Q: What surface of the target does the binder cover?

A: It covers a patch of the dehydratase FabZ (3-hydroxyacyl-[acyl-carrier-protein] dehydratase) from Actinomycetota, made of a helix near the N-terminus, a later helix, part of a strand and the adjoining loops. The binder is a nanobody. All structures and binding outcomes here are computed, not measured.

Q: These are the sequences, each numbered sequentially rather than by an antibody scheme.

Target: MTTHDPREFIPHRPPFLLVDTITELQPGVSGRGSYAVPHDLAILAGHFPDNPILPGVYQVEAIAQMGAAVVLSDERYAGSLPLFGGIDRARFRRVVRPGDVLELSIEMTSLSARAGKGQGRATVGGDLCADISLFFIIAPAGS

Starting nanobody, the first working design: EVQLVESGGGLVQAGGSLRLSCVASGITVSGRFMAWYRQPPGNERDWVATINGGFTRYADSVKGRFTVSRDNAKNTLYLQMNSLEPEDTATYYCWDLRSKIWGQGTLVTVSS

In silico complex, binder last:
Amino acid sequence: MTTHDPREFIPHRPPFLLVDTITELQPGVSGRGSYAVPHDLAILAGHFPDNPILPGVYQVEAIAQMGAAVVLSDERYAGSLPLFGGIDRARFRRVVRPGDVLELSIEMTSLSARAGKGQGRATVGGDLCADISLFFIIAPAGS
Amino acid sequence: EVQLVESGGGLVQAGGSLRLSCVASGITVSGRFMAWYRQPPGNERDWVATINGGFTRYADSVKGRFTVSRDNAKNTLYLQMNSLEPEDTATYYCWDLRSKIWGQGTLVTVSS
Repeated sequence: MTTHDPREFIPHRPPFLLVDTITELQPGVSGRGSYAVPHDLAILAGHFPDNPILPGVYQVEAIAQMGAAVVLSDERYAGSLPLFGGIDRARFRRVVRPGDVLELSIEMTSLSARAGKGQGRATVGGDLCADISLFFIIAPAGS
Repeated sequence: EVQLVESGGGLVQAGGSLRLSCVASGITVSGRFMAWYRQPPGNERDWVATINGGFTRYADSVKGRFTVSRDNAKNTLYLQMNSLEPEDTATYYCWDLRSKIWGQGTLVTVSS
């Protein structure tokens, strides 16, 4: 059972890298990974003082980074840049806190030369925390 | 059956260079998502470099010193390692994403 460094697949880096490991990856199709919410994540001092809670939009971004890994690992999209085209739906079911380990999954529901759609989830201990529908614009390399 | 066979490791002085080779069989390396990893003695396997089509990525610790490439005619993936440092000492592994196959590794030792 081999885990992989997300940096081998995506250009994201600290402080805006929200995937610690990738545990399963089917290029262009689906992926799974994890993110352990650090106790010292800087934004938690302001969200909220004395009550640190991971903002829901960080779960969206973590899932989107998984989507970028799924797209960029596909040989057809080498060197491309998958960008947010939109968030079609986002539902947040449970509060996520420092020390929680988000288990991330995404499946591409459509993928073309210039655009993609994905369905993603984040769970903690098997409990659903976020359920997200994403739309990507895929900018080709060197265009 | 996919096989990846690394070679080119050895002992080299700090500041020196080596080129590692990964000869593939059962797949054609052209255009594929492939990577180099390394495992320092007593440590976990760390990502070093990725090639996908003509696009490459590098770990920060090797950026500017290492270059991944391939020779499609020889079905071989290369890692050119320049300006070697003692912390580059490790067993180096070739990896293919689609097959999930690792090579057996080649040992690089960098002495001061």

What is the expected outcome of the first substitution, Leu97→Arg in CDR3?

A: Predicted binding is much impaired relative to the working design. Leu97 rests against target Pro27, whereas the arginine variant has no reliable pose. A long, charged side chain probably suits that nonpolar ring poorly.

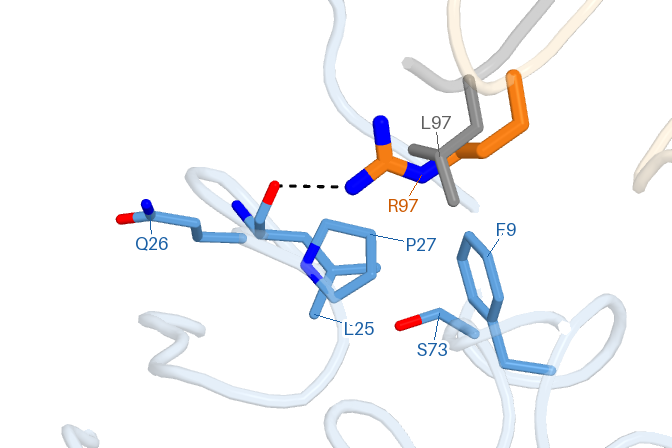
Leu97→Arg near target Leu25, Pro27 and Ser73, with the old side chain gray, the new one orange and target residues blue. Throughout, dashed lines are the polar contacts of just the one model drawn; only those that persist from model to model count as bonds in the text.

Q: Is Asn52→Asp, in CDR2, deleterious?

A: Yes, it is predicted to be severely so. Asn52 hydrogen-bonds to the backbone of target Leu72 and touches Ala78. The variant cannot be placed with confidence, perhaps because aspartate keeps the shape but lacks the amide's hydrogen-bond donor.

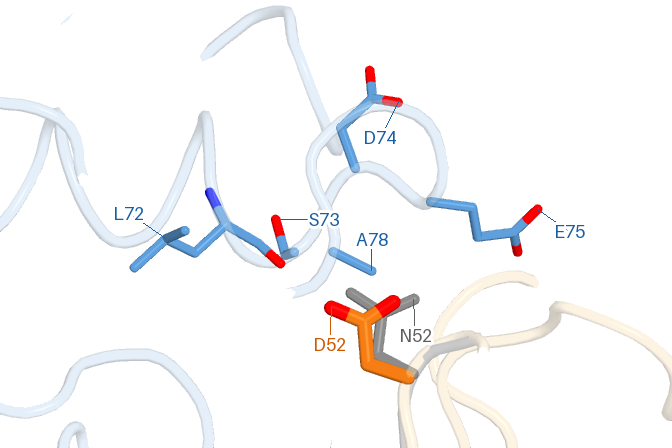
Asn52→Asp laid onto the earlier design's pose, near target Leu72, Glu75 and Ala78.

Q: Could Leu97→Lys weaken the modelled interaction?

A: Yes, it is expected to weaken it greatly. Leucine's contact with target Pro27 again gives way to an uncertain pose. Lysine is slimmer than arginine, but it still brings charge to an apparently nonpolar site.

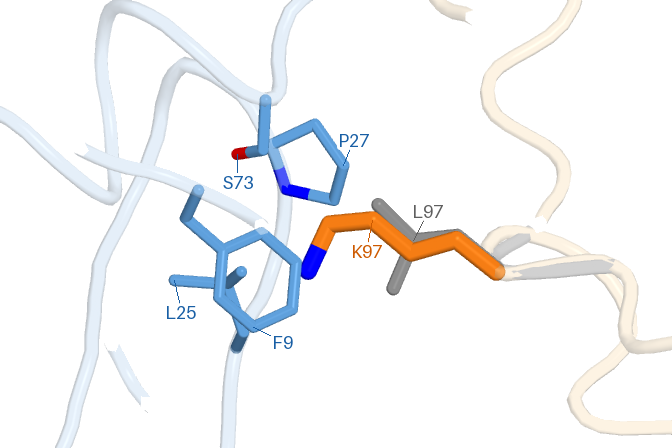
Leu97→Lys laid onto the earlier design's pose, near target Leu25 and Pro27.

Q: Is weaker binding expected from Arg57→Asn, in CDR2?

A: Yes, weaker binding is predicted. Arg57 lies along target Phe9, Ile10 and Pro11, and no dependable pose emerges with asparagine. Arginine's long, flexible chain may cover this stretch in a way the replacement cannot.

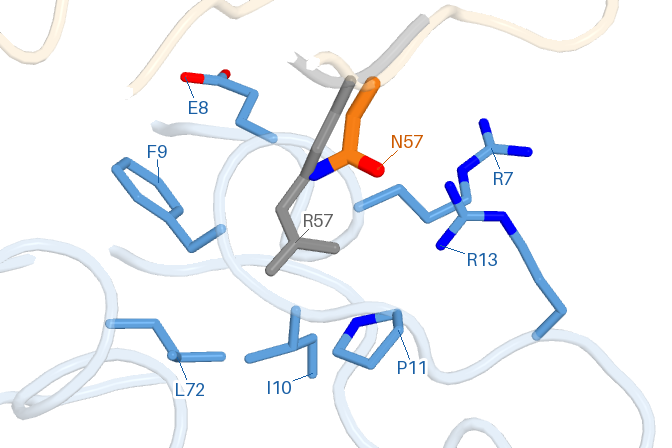
Arg57→Asn beside target Phe9, Ile10 and Pro11.

Q: What is expected of Ala35→Val, in CDR1?

A: Binding is predicted to improve, and Val35 enters the working design. Both side chains only graze target Glu8, so the contacts do not explain the gain.

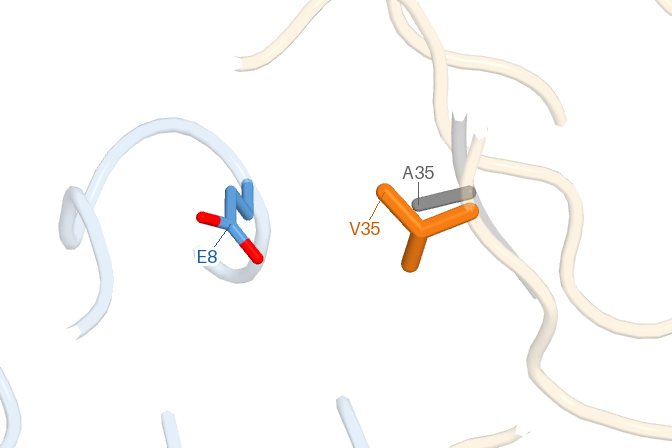
Ala35→Val near target Glu8.

Q: Is Phe33→Leu, also in CDR1, deleterious?

A: No, it is predicted to be advantageous, and it is carried forward. Leucine keeps phenylalanine's contacts with target Phe9 and Ser73. In addition, the binder's Leu97 now reaches target Leu25, and its Arg98 reaches target Pro27. The smaller hydrophobic side chain may let CDR3 settle closer.

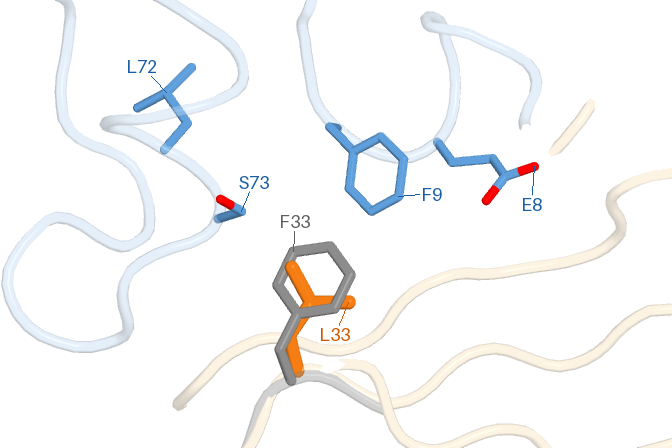
Phe33→Leu beside target Phe9 and Ser73.

Q: Could Leu97→Gly weaken the modelled interaction?

A: Yes, it is expected to weaken it sharply. Leu97 now nestles against target Leu25, Pro27 and Ser73, while glycine makes no lasting contact, and the binder's Arg98 loses Pro27 too. The binder gains a hydrogen bond from its Leu33 backbone to target Glu75, and its Trp102 meets target Thr2, but these apparently cannot replace the hydrophobic packing.

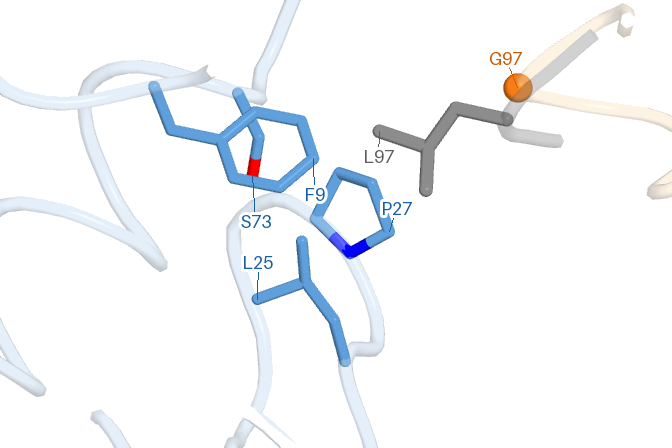
Leu97→Gly near target Leu25, Pro27 and Ser73.

Q: Is the Leu97→Tyr variant predicted to bind less well?

A: Yes, far weaker binding is expected. Leucine's fit against target Leu25, Pro27 and Ser73 is replaced by an unreliable pose. With charged, tiny and aromatic replacements all faring badly, the site seems to need a medium-sized aliphatic group.

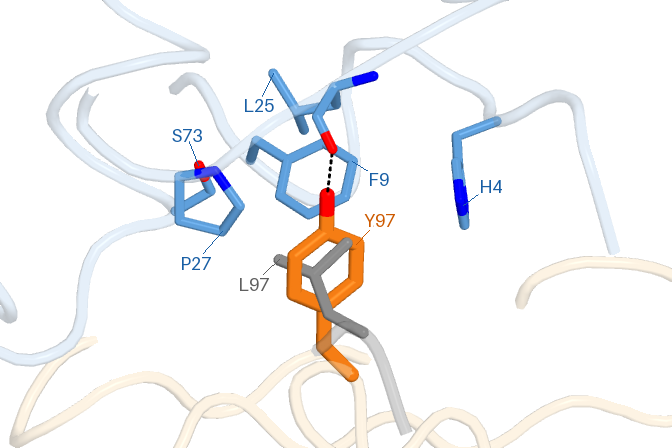
Leu97→Tyr near target Phe9, Leu25, Pro27 and Ser73.

Q: What is the expected outcome of Arg98→Ala, in CDR3?

A: Predicted binding is much impaired. Arg98 leans on target Pro27 and Glu75 and forms salt bridges with Asp74 and Glu75. Alanine holds no steady contact, presumably lacking both the reach and the positive charge for this acidic loop.

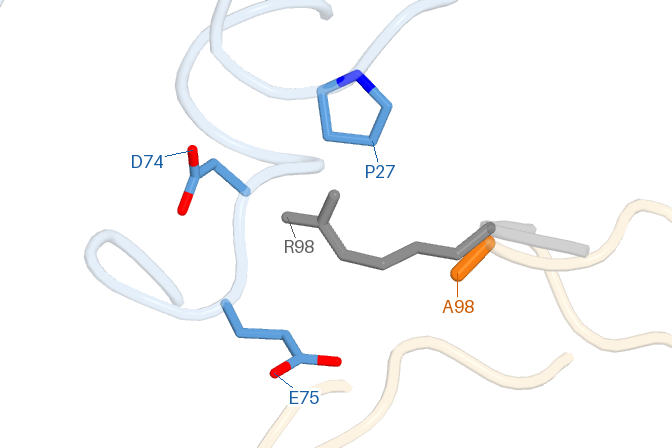
Arg98→Ala near target Pro27, Asp74 and Glu75.

Q: Is Phe55→Ala, in CDR2, deleterious?

A: Yes, it is predicted to be. Phe55 covers target Ala78, Gly79 and Ala141, whereas alanine just brushes Gly79, and the binder's Arg98 also slips off target Pro27. Such small target residues probably offer a flat surface that suits a broad ring.

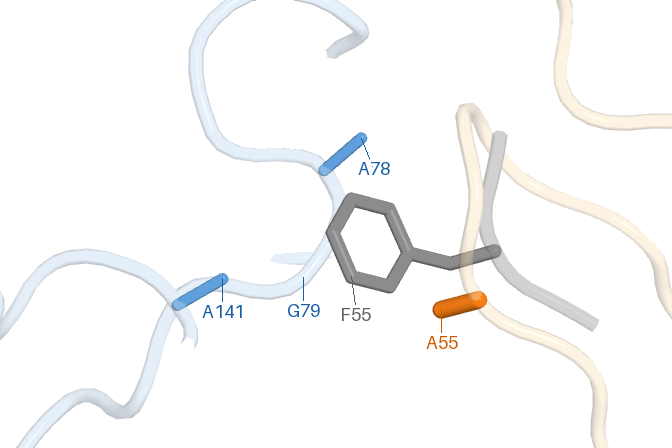
Phe55→Ala near target Ala78, Gly79 and Ala141.

Q: Could Arg98→Gly weaken the modelled interaction?

A: Yes, it is expected to weaken it a great deal. The salt bridges to target Asp74 and Glu75 and the contact with Pro27 vanish, and the binder's Leu97 loses target Leu25. As with alanine, removing the long, positive side chain is the probable cause.

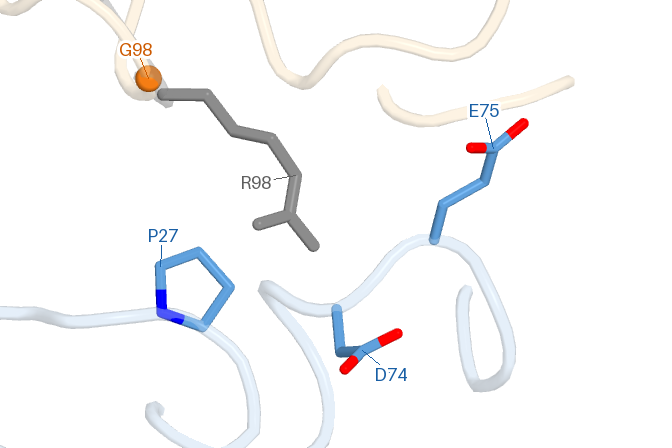
Arg98→Gly near target Pro27, Asp74 and Glu75.

Q: Is weaker binding expected from Arg32→His, in CDR1?

A: No, better binding is predicted, and His32 joins the working design. Either residue only skims target Glu75 at this stage, but the binder's Asn52 now packs against that glutamate. The benefit may be indirect, and the contacts do not settle its cause.

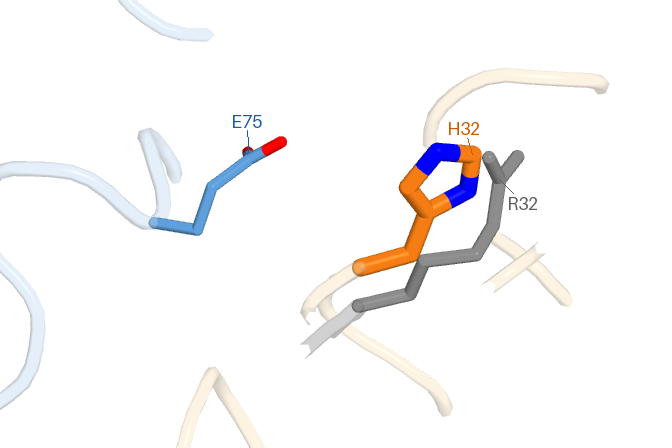
Arg32→His near target Glu75.

Q: What is expected of the reversion Leu33→Phe?

A: Binding is predicted to be impaired. Phenylalanine still meets target Phe9 and Ser73, and its backbone adds a hydrogen bond to Glu75, but the binder's Leu97 loses target Leu25. This mirrors the earlier swap and suggests that the ring hinders CDR3 packing.

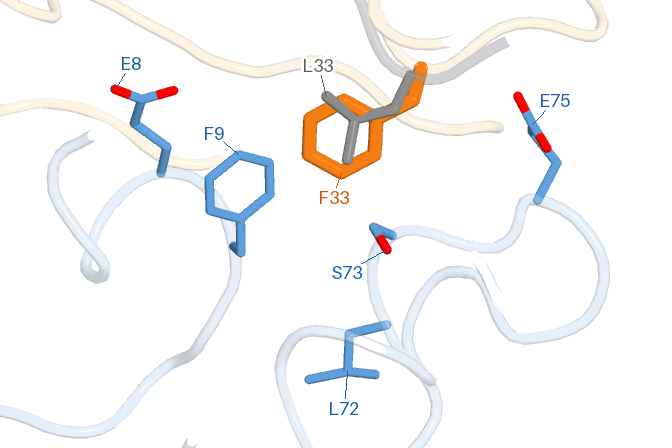
Leu33→Phe beside target Phe9, Ser73 and Glu75.

Q: Is Arg57→Phe deleterious?

A: Yes, it is predicted to be strongly so. Arg57 packs against target Ile10 and Pro11, despite the like charge of nearby Arg13. Phenylalanine makes only glancing contact with target Arg7, Glu8, Phe9 and Arg13. The binder's Thr50 gains packing on target Glu8, while its Asn52 loses target Glu75. Like asparagine, the rigid ring probably lacks arginine's flexible reach.

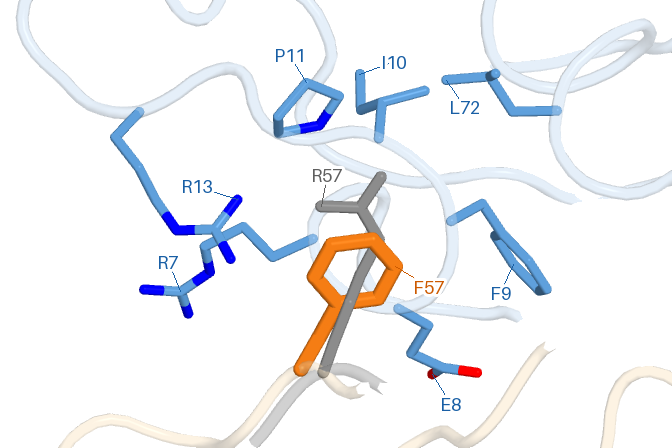
Arg57→Phe near target Glu8, Phe9, Ile10, Pro11 and Arg13.

Q: Could Leu33→His weaken the modelled interaction?

A: Yes, it is expected to weaken it greatly. Histidine retains contact with target Phe9 and Ser73 and even hydrogen-bonds to the Ser73 backbone. However, the binder's Thr50 loses its hydrogen bond to the backbone of target Glu8, and its Leu97 leaves target Leu25. A polar ring here seems to unsettle the surrounding interface.

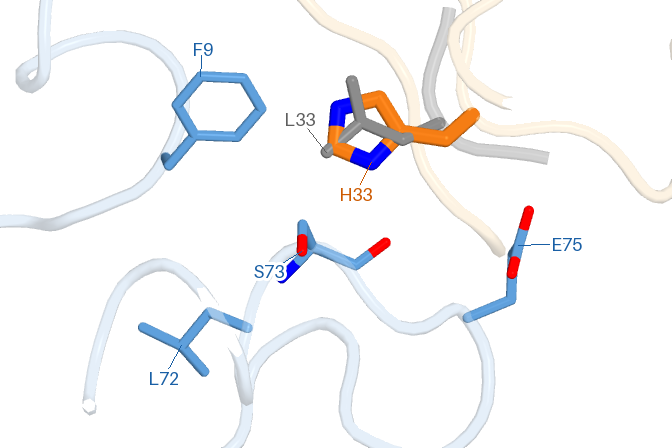
Leu33→His beside target Phe9 and Ser73.

Q: Is the Asn52→Arg variant expected to bind less well?

A: Yes, much weaker binding is predicted. Asn52 bonds to the backbone of target Leu72 and sits against Glu75 and Ala78, while arginine leaves the pose in doubt. Since both charges fare badly, a compact, neutral amide seems to be what fits.

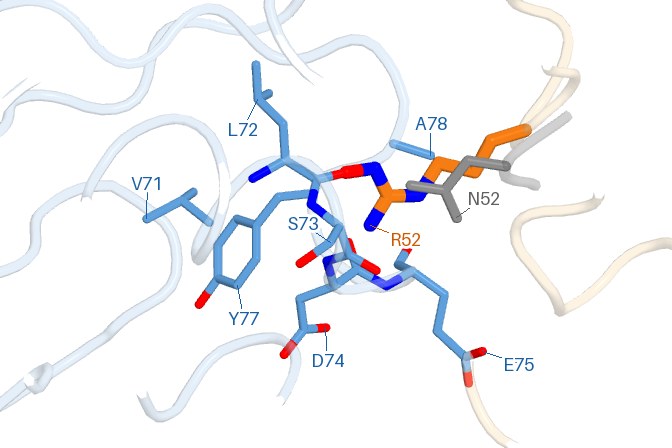
Asn52→Arg near target Leu72, Glu75 and Ala78.

Q: What is the expected outcome of Trp95→Thr, in CDR3?

A: Predicted binding is much impaired. Trp95 lies against the rings of target His4 and Phe9, and the threonine variant has no convincing pose. Threonine is probably too small to replace that aromatic surface.

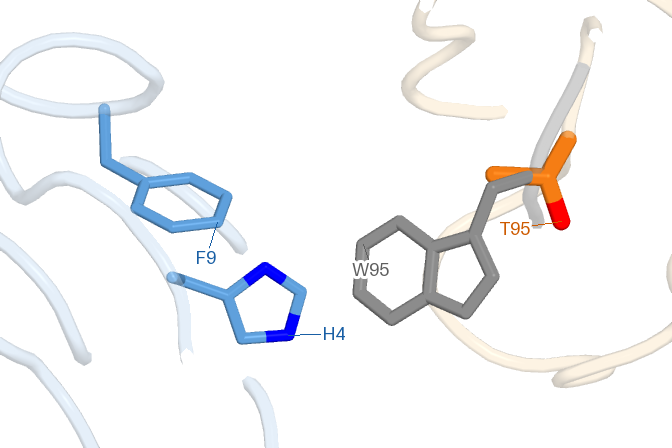
Trp95→Thr near target His4 and Phe9.

Q: Is Leu33→Ser deleterious?

A: Yes, it is predicted to be very damaging. Leucine packs against target Phe9 and Ser73, whereas serine only brushes them and Glu75. The binder's Leu97 picks up target Phe9, but that apparently does not make up for the lost hydrophobic bulk.

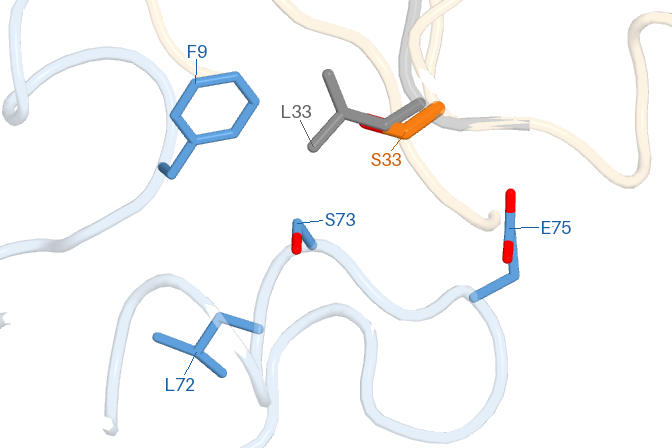
Leu33→Ser near target Phe9, Ser73 and Glu75.

Q: Which design comes out best across the rounds?

A: The one carrying Arg32→His, Phe33→Leu and Ala35→Val, all in CDR1. It is predicted to bind far better than the starting nanobody, with a confidently modelled interface.

Final sequence: EVQLVESGGGLVQAGGSLRLSCVASGITVSGHLMVWYRQPPGNERDWVATINGGFTRYADSVKGRFTVSRDNAKNTLYLQMNSLEPEDTATYYCWDLRSKIWGQGTLVTVSS

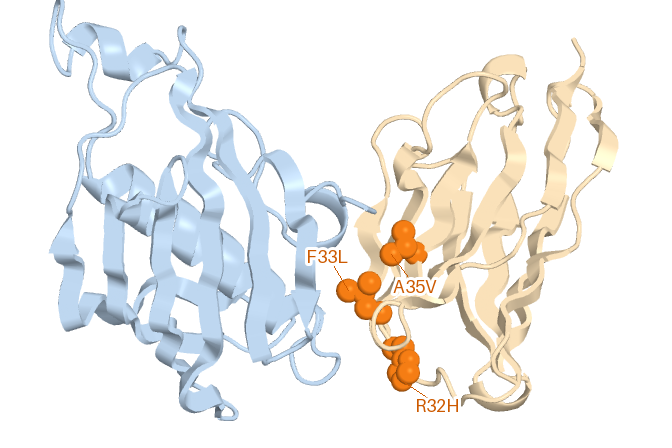
The whole final complex, with the target pale blue, the binder pale orange and the side chains that differ from the start as orange spheres.

Q: What does this target want from a binder?

A: The predictions favor close hydrophobic packing. At binder position 33, leucine suits target Phe9 and Ser73, and at 97 it suits target Leu25 and Pro27. Large aromatics are favored at 95, against target His4 and Phe9, and at 55, over target Ala78 and Gly79.

They also favor arginine at binder position 98 for target Asp74 and Glu75, asparagine at 52 for the backbone of target Leu72, and arginine's long chain at 57 along target Ile10 and Pro11. The binder's His32 and Val35 are preferred despite little direct contact. Its Tyr37, Trp47 and Thr50 engage the helix around target Glu8, and its Lys100 bonds to the backbone of target Leu25, though these positions are untested.

The changes to avoid, by these predictions, are charge at binder positions 52 or 97, rings at 33 or 97, shorter side chains at 57, and small residues at 33, 55, 95, 97 or 98. A new hydrogen bond does not appear to repay the loss of packing and other contacts nearby.